A methionine in a surface loop of the target, a Knr4/Smi1-like domain-containing protein from Bacteroidota, sits at the centre of this binding site. An isoleucine lies beside it, with aromatic and acidic residues around the pair. A 64-residue minibinder covers the site with its first and third helices. All structures and effects described here come from computer prediction, and none is confirmed by experiment.

Target sequence: MPWAFIYLRSVAIKELVNAIGQKHRYPGIIIHPPATQKEIADFEERIGFELPAEFREFYFICNGFECTEDIFTIFSLATIQDYAKNYGSNWYNFADYMIASETWTLRQKADNRYEIFYEDGKQEVILSASLHEFLAHFLQGDVFDEGGLHHWYMQKLNAL

Starting binder: PGSPEFKAALHKLYGAMLAYLENPDSMTKDELRKKLYEIIDSFDLPEEDKEFARKLVERFLARI

Folding the sequences together gives this model.
Amino acid sequence: MPWAFIYLRSVAIKELVNAIGQKHRYPGIIIHPPATQKEIADFEERIGFELPAEFREFYFICNGFECTEDIFTIFSLATIQDYAKNYGSNWYNFADYMIASETWTLRQKADNRYEIFYEDGKQEVILSASLHEFLAHFLQGDVFDEGGLHHWYMQKLNAL
Amino acid sequence: PGSPEFKAALHKLYGAMLAYLENPDSMTKDELRKKLYEIIDSFDLPEEDKEFARKLVERFLARI
């Protein structure tokens, strides 16, 4: 559905989160309350860099969410910190599928740029510099359906 | 991947993984691997899908 991709790129992150919540009402989704300004500031101090604007926007909408059907989680800020092996790194796992069986990682780059990558056990595959695009793919096809995160990874992998 | 049978297999794997994390002393990682592989084999899946599911199991075991 080409018009669906165009539409999803034009909507705000809040609308993407709401649509994800509606799509995953059954069997269930837990969308956590918004992070506070203090929680975001404390997180940024702990990791040593400011959250990219789209991530900050997302966490002010919700402090992560957990989908039952797709076994997919975007971590709360506290959980990101709990799972971090080394503070002061320029990268952090912010989402997973089936308990770290698949992980998605935010990496800070020079000049306030960032990237989202997926680790397939042998290499890192850069997916996007946009959390908005990440969420749109999850809304489109969850993890394994057409247009979802796995299909997106395969497209990126095959383009290498 | 993405078939209903594949998703059912992954949900059963998830349940077994959660049970182990709640009681890690219940079995060794090698015993868990065998149990998870048996779960995969219990589903009517193409071998390609079984191989992918086994990769997910190995990633889980390596990261815990």

Mutations are always in the binder. Each mutant is made from, and compared with, the best design so far, called the current lead.

Q: In the binder's helix 1, Leu10 rests against the target's Tyr97, Met98 and Phe144, and Tyr14 against Ile71, Met98 and Ile99. Lys55, in helix 3, has no lasting contact. What does L10S/Y14E/K55E do?

A: Predicted binding is much stronger, and this mutant becomes the current lead. Ser10 hydrogen-bonds to the target's Tyr97, Glu14 keeps Ile71 and Ile99 but loses Met98, and Glu55 grazes Asp120. The new hydrogen bond may help, but the three mutations cannot be weighed separately.

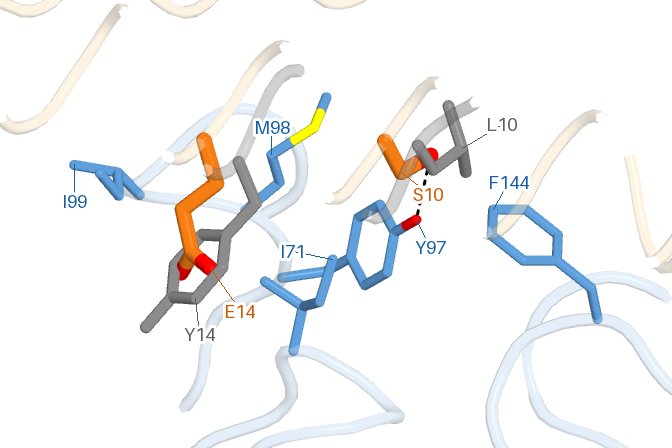
Y14E and L10S near the target's Ile71, Tyr97, Met98, Ile99 and Phe144, with old side chains gray, new ones orange and target residues blue. Only one of the repeated predictions is pictured each time, with dashes for its possible hydrogen bonds; some don't hold up in repeat predictions, and the text doesn't count them.

Q: The binder's Phe6 (helix 1) and Phe52 (helix 3) both meet the target's Phe144, and Phe52 also reaches His150. How does F6E/F52L fare?

A: It comes out far behind in the prediction. Glu6 makes no stable contact, Leu52 keeps only Phe144, and the binder's Pro1 loses its hold on that ring. New contacts, including a salt bridge from Lys7 to the target's Glu69, do not compensate. Removing two aromatic partners probably leaves Phe144 poorly covered.

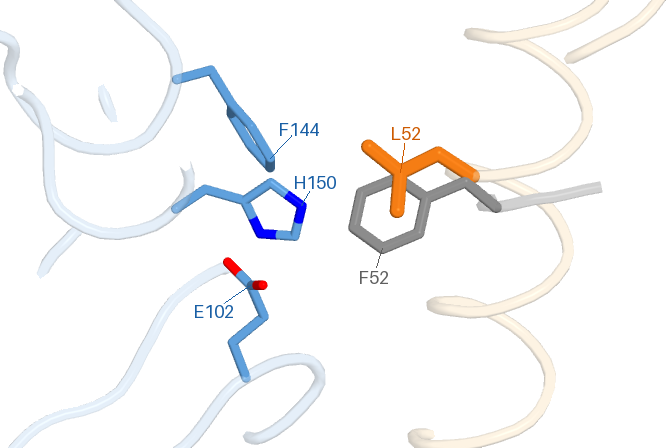
F52L with the target's Glu102, Phe144 and His150.

Q: Pro1, at the binder's tip, touches the target's Phe144, and Leu18 in helix 1 touches Ile99. Leu56 in helix 3 lies against Met98, Ser101 and Glu102, with a backbone hydrogen bond to Ser101. What follows from P1D/L18Q/L56K?

A: The mutant is predicted to bind much more weakly. Asp1 and Gln18 only brush their partners, while Lys56 gains a salt bridge to the target's Glu102 and a hydrogen bond to Tyr118. These polar gains seem not to repay the loss of three nonpolar side chains.

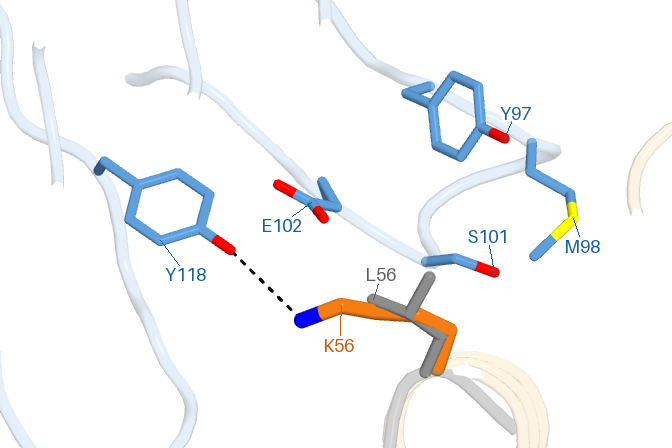
L56K with the target's Tyr97, Met98, Ser101, Glu102 and Tyr118.

Q: The current lead's Glu14 contacts the target's Ile71 and Ile99. What happens when E14Y restores the starting residue?

A: The mutation is predicted to improve binding and is carried forward with Ser10 and Glu55. Tyr14 again reaches the target's Met98 as well as both isoleucines. A ring likely suits this greasy patch better than a carboxylate, which suggests that the earlier gain came despite Y14E.

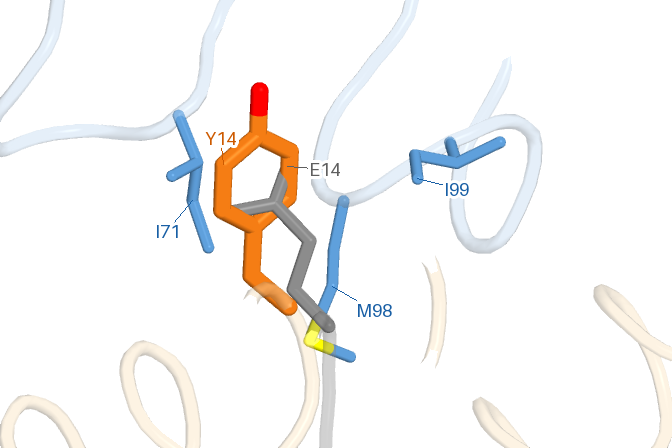
E14Y with the target's Ile71, Met98 and Ile99.

Q: The binder's Phe52 spans the target's Phe144 and His150. What is the effect of a larger ring, F52W?

A: Predicted binding is far weaker. Trp52 keeps His150 but loses Phe144, the reverse of what leucine did. Phenylalanine appears to have the size and shape needed to reach both.

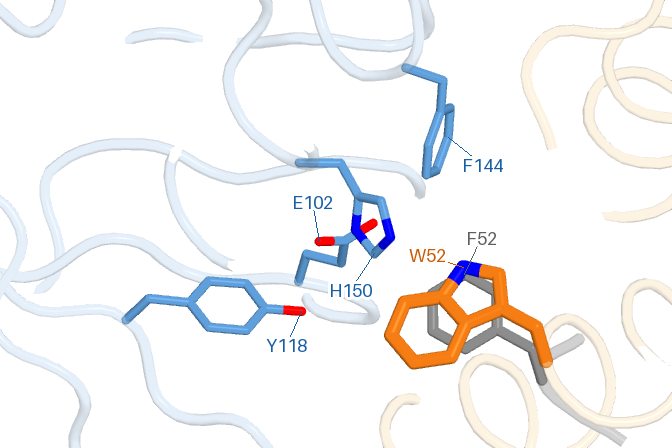
F52W with the target's Glu102, Tyr118, Phe144 and His150.

Q: The binder's Tyr14 covers the target's nonpolar patch. Arg59, in helix 3, lies along Ser101 and Asp120 and hydrogen-bonds to Tyr118 and the Asp120 backbone. How does Y14R/R59I compare?

A: It is predicted to impair binding severely. The binder cannot be placed reliably, so no new contacts can be read. Putting a charge on the nonpolar patch and removing the arginine's hydrogen bonds could each contribute.

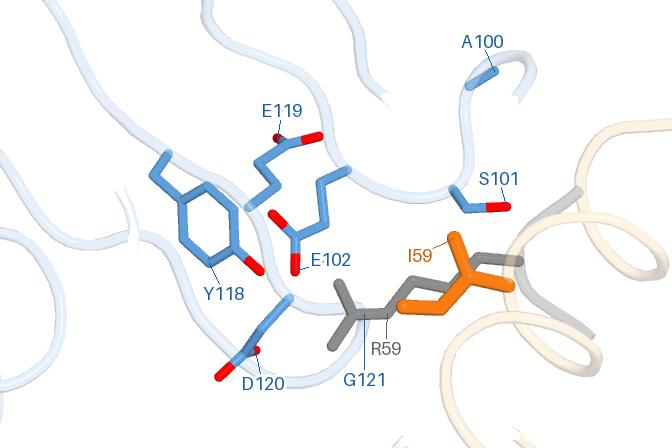
R59I with the target's Ala100 to Glu102 and Tyr118 to Gly121.

Q: The binder's Ser10 hydrogen-bonds to the target's Tyr97, while Glu58 in helix 3 has no persistent partner. What does S10N/E58D bring?

A: This mutant comes out ahead in the prediction and becomes the current lead. Asn10 keeps the hydrogen bond and adds close contact with the target's Tyr97 and Met98, while Asp58 stays out of the interface. The fuller fit of asparagine is the likelier cause, though it is not tested alone.

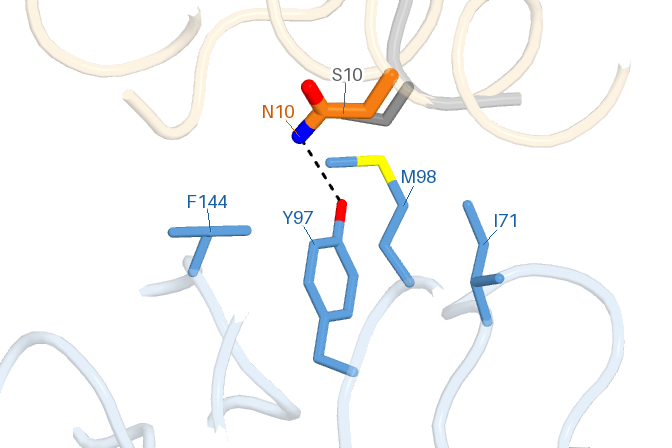
S10N with the target's Ile71, Tyr97, Met98 and Phe144.

Q: The binder's Glu55 skims the target's Asp120, and Leu56 sits against Met98, Ser101 and Glu102. Where does E55W/L56I land?

A: It falls far behind in the prediction. Trp55 leans on the target's Tyr118 and Asp120, but Ile56 loses Glu102 and the backbone hydrogen bond to Ser101. The binder's Arg59 trades its bond to Tyr118 for bonds to Glu119. Either the added bulk or isoleucine's branching near the backbone may unsettle helix 3.

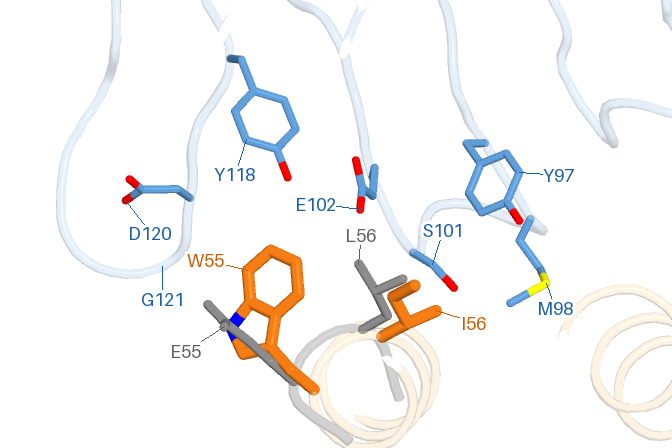
L56I and E55W with the target's Tyr97, Met98, Ser101, Glu102, Tyr118, Asp120 and Gly121.

Q: The binder's Phe60, in helix 3, rests on the target's Ile99, and Glu55 just reaches Asp120. What comes of E55D/F60K?

A: Predicted binding is much weaker, and no dependable arrangement of the complex emerges. Replacing a ring with a charge beside the target's Ile99 seems more disruptive than shortening a peripheral acid, but that is an inference from chemistry.

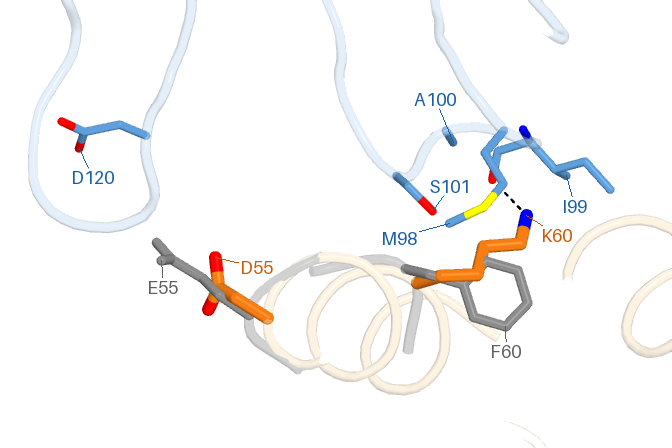
F60K and E55D with the target's Met98 to Ser101 and Asp120.

Q: The binder's Met17, in helix 1, touches the target's Met98. What does M17F do?

A: The mutant is predicted to bind more weakly. Phe17 still touches Met98, so the contacts do not explain the loss. A flexible chain may simply fit here better than a rigid ring.

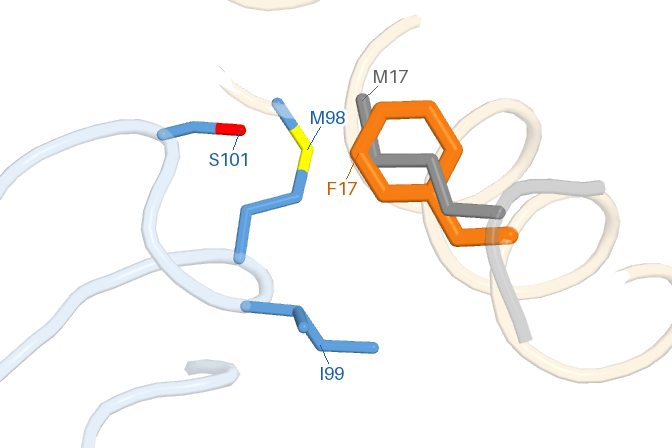
M17F with the target's Met98, Ile99 and Ser101.

Q: The binder's Asn10 bonds to the target's Tyr97 and touches Met98. Arg63, in helix 3, hydrogen-bonds to the backbone of Ala100, Ser101 and Glu119 and forms a salt bridge with Glu119. How does N10K/R63K fare?

A: The pair is predicted to impair binding greatly. Lys10 touches the target's Tyr97 and Phe144 but loses the hydrogen bond and Met98, and Lys63 holds only Ala100. Lysine keeps arginine's charge, yet its single amino group probably cannot bridge as widely as a guanidinium. Either mutation may be responsible.

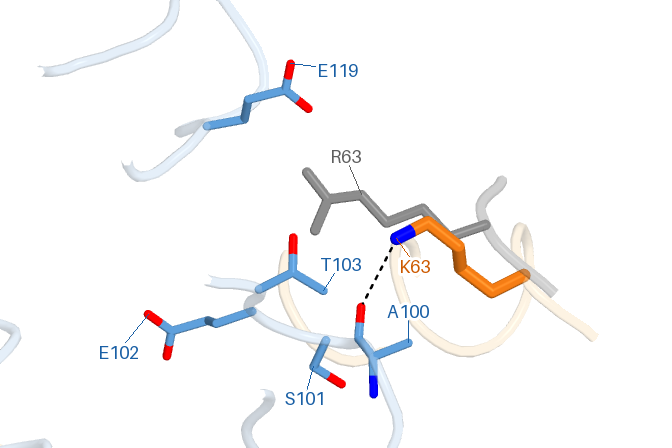
R63K with the target's Ala100 to Thr103 and Glu119.

Q: The binder's Leu18 and Phe60 both contact the target's Ile99, with Glu55 at the edge near Asp120. What is the result of L18V/E55R/F60W?

A: The mutant comes out well behind, with a large predicted loss. Val18 hardly reaches the target's Ile99, Arg55 finds no partner, and Trp60 adds contact with Ser101 and a hydrogen bond to the Ile99 backbone. Elsewhere, the binder's Leu13 loses Met98 and Leu56 loses its bond to Ser101, suggesting that the altered sizes shift both helices.

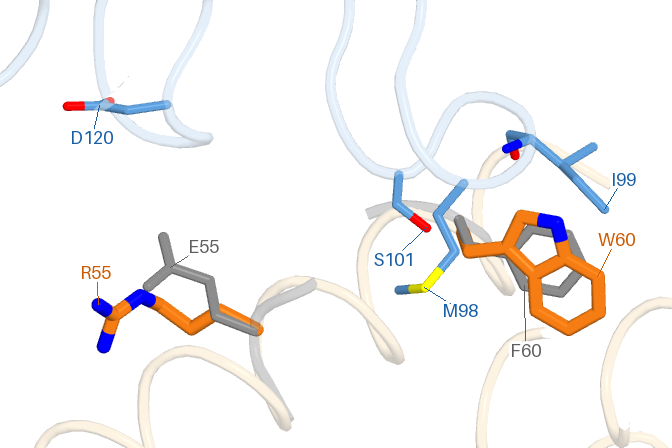
F60W and E55R with the target's Met98, Ile99, Ser101 and Asp120.

Q: The binder's Tyr14 spans the target's Ile71, Met98 and Ile99, while Arg63 links Ala100, Ser101 and Glu119. How does Y14A/R63K compare?

A: Predicted binding is far weaker. Ala14 reaches only Ile71, and Lys63 again holds only Ala100. Lost nonpolar cover and lost polar bonds are both plausible causes, and this mutant does not separate them.

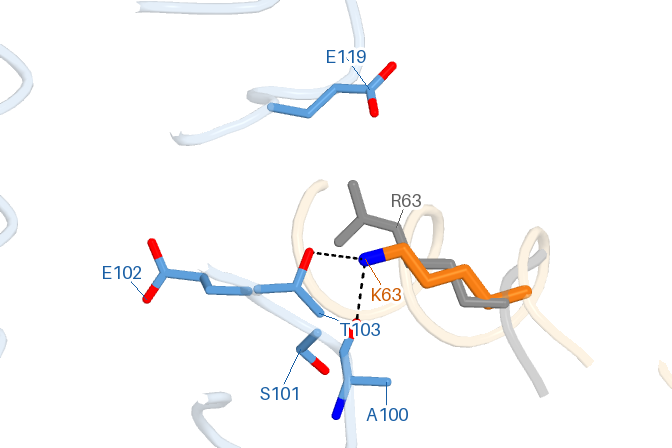
R63K beside the target's Ala100, Ser101, Glu102, Thr103 and Glu119.

Q: The binder's Lys7, in helix 1, forms a salt bridge with the target's Asp145, and Arg59 bonds to Tyr118 and the Asp120 backbone. What does K7T/R59V do?

A: It is predicted to bind much more weakly. Thr7 loses the salt bridge, and Val59 still touches the target's Ser101 and Asp120 but has no side-chain hydrogen bonds to offer. Long, basic side chains probably suit these acidic edges better, though the share of each mutation is unknown.

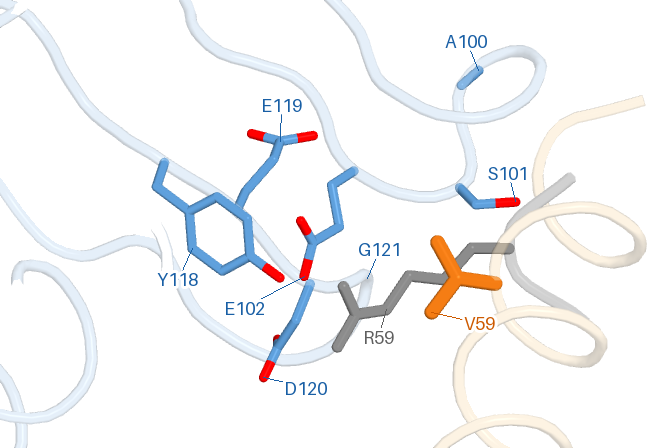
R59V with the target's Ala100 to Glu102 and Tyr118 to Gly121.

Q: The binder's Glu55 makes glancing contact with the target's Asp120. What is the effect of E55Q?

A: Predicted binding is essentially unchanged, and the current lead stays. Gln55 has no regular partner, so the negative charge here appears to matter little.

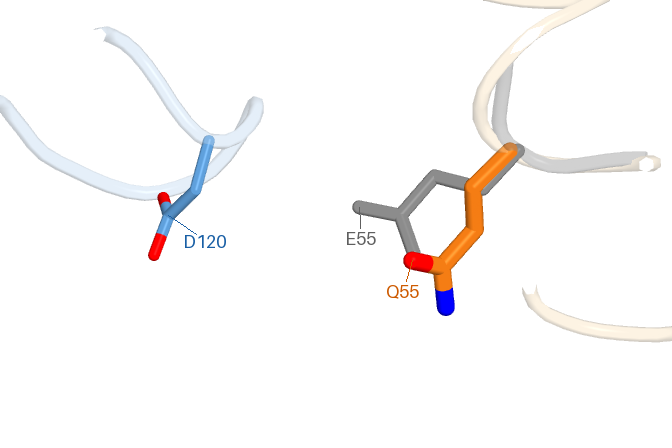
E55Q with the target's Asp120.

Q: The binder's Leu56 lies against the target's Met98, Ser101 and Glu102. What does L56K do alone?

A: It is predicted to impair binding sharply. Lys56 keeps the same neighbours and the backbone hydrogen bond, while the binder's Arg59 drops its bond to the target's Tyr118 and pairs with Glu102. A charge probably fits poorly beside Met98, and this mutation could explain much of the loss with P1D/L18Q/L56K.

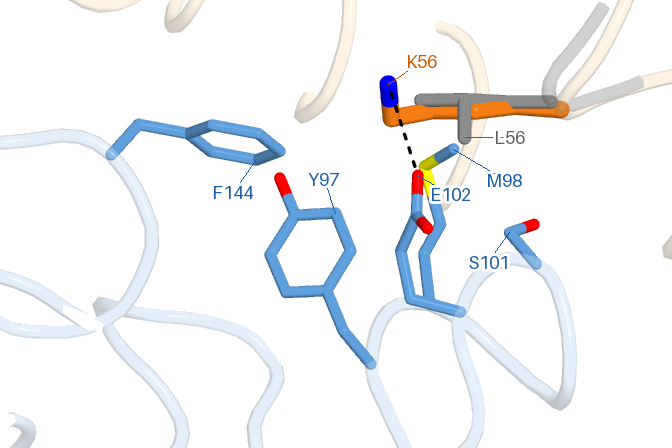
L56K with the target's Tyr97, Met98, Ser101, Glu102 and Phe144.

The best design overall is the lead produced by S10N/E58D. It differs from the start by L10N/K55E/E58D and is predicted to bind much more tightly, with a confidently modelled interface.

Final binder: PGSPEFKAANHKLYGAMLAYLENPDSMTKDELRKKLYEIIDSFDLPEEDKEFARELVDRFLARI

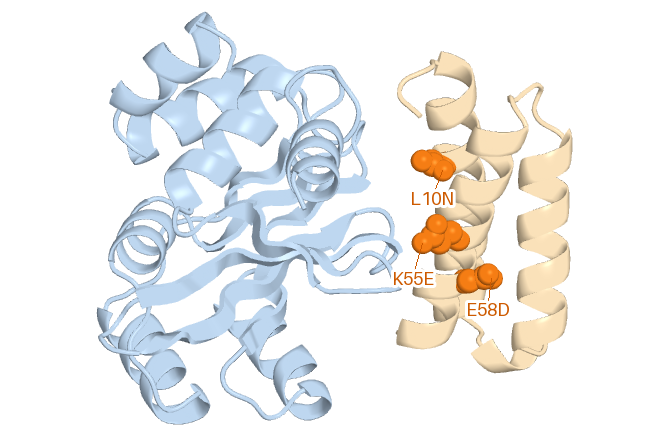
The whole final complex, with the target pale blue, the binder pale orange and side chains that differ from the start as orange spheres.

The predictions favor a nonpolar cover over the target's Met98 and Ile99, supplied by the binder's Leu13, Tyr14, Met17, Leu18, Leu21, Leu56 and Phe60. Single mutations support tyrosine over glutamate at 14, methionine over phenylalanine at 17, and leucine over lysine at 56. Beside the target's Phe144 and His150, they favor phenylalanine over tryptophan at 52, with Phe6 also covering Phe144.

Around this core, the predictions favor a small, neutral hydrogen-bonding residue at binder position 10, preferably asparagine, facing the target's Tyr97. They also favor keeping Lys7 for the target's Asp145, Arg59 for Tyr118 and Asp120, and Arg63 for Ala100, Ser101 and Glu119, although this evidence comes from combined mutations. Position 55 accepts glutamate or glutamine. The changes to avoid are charges in the nonpolar cover, larger rings where the present side chains already fit, and replacements that give up the arginines' hydrogen bonds.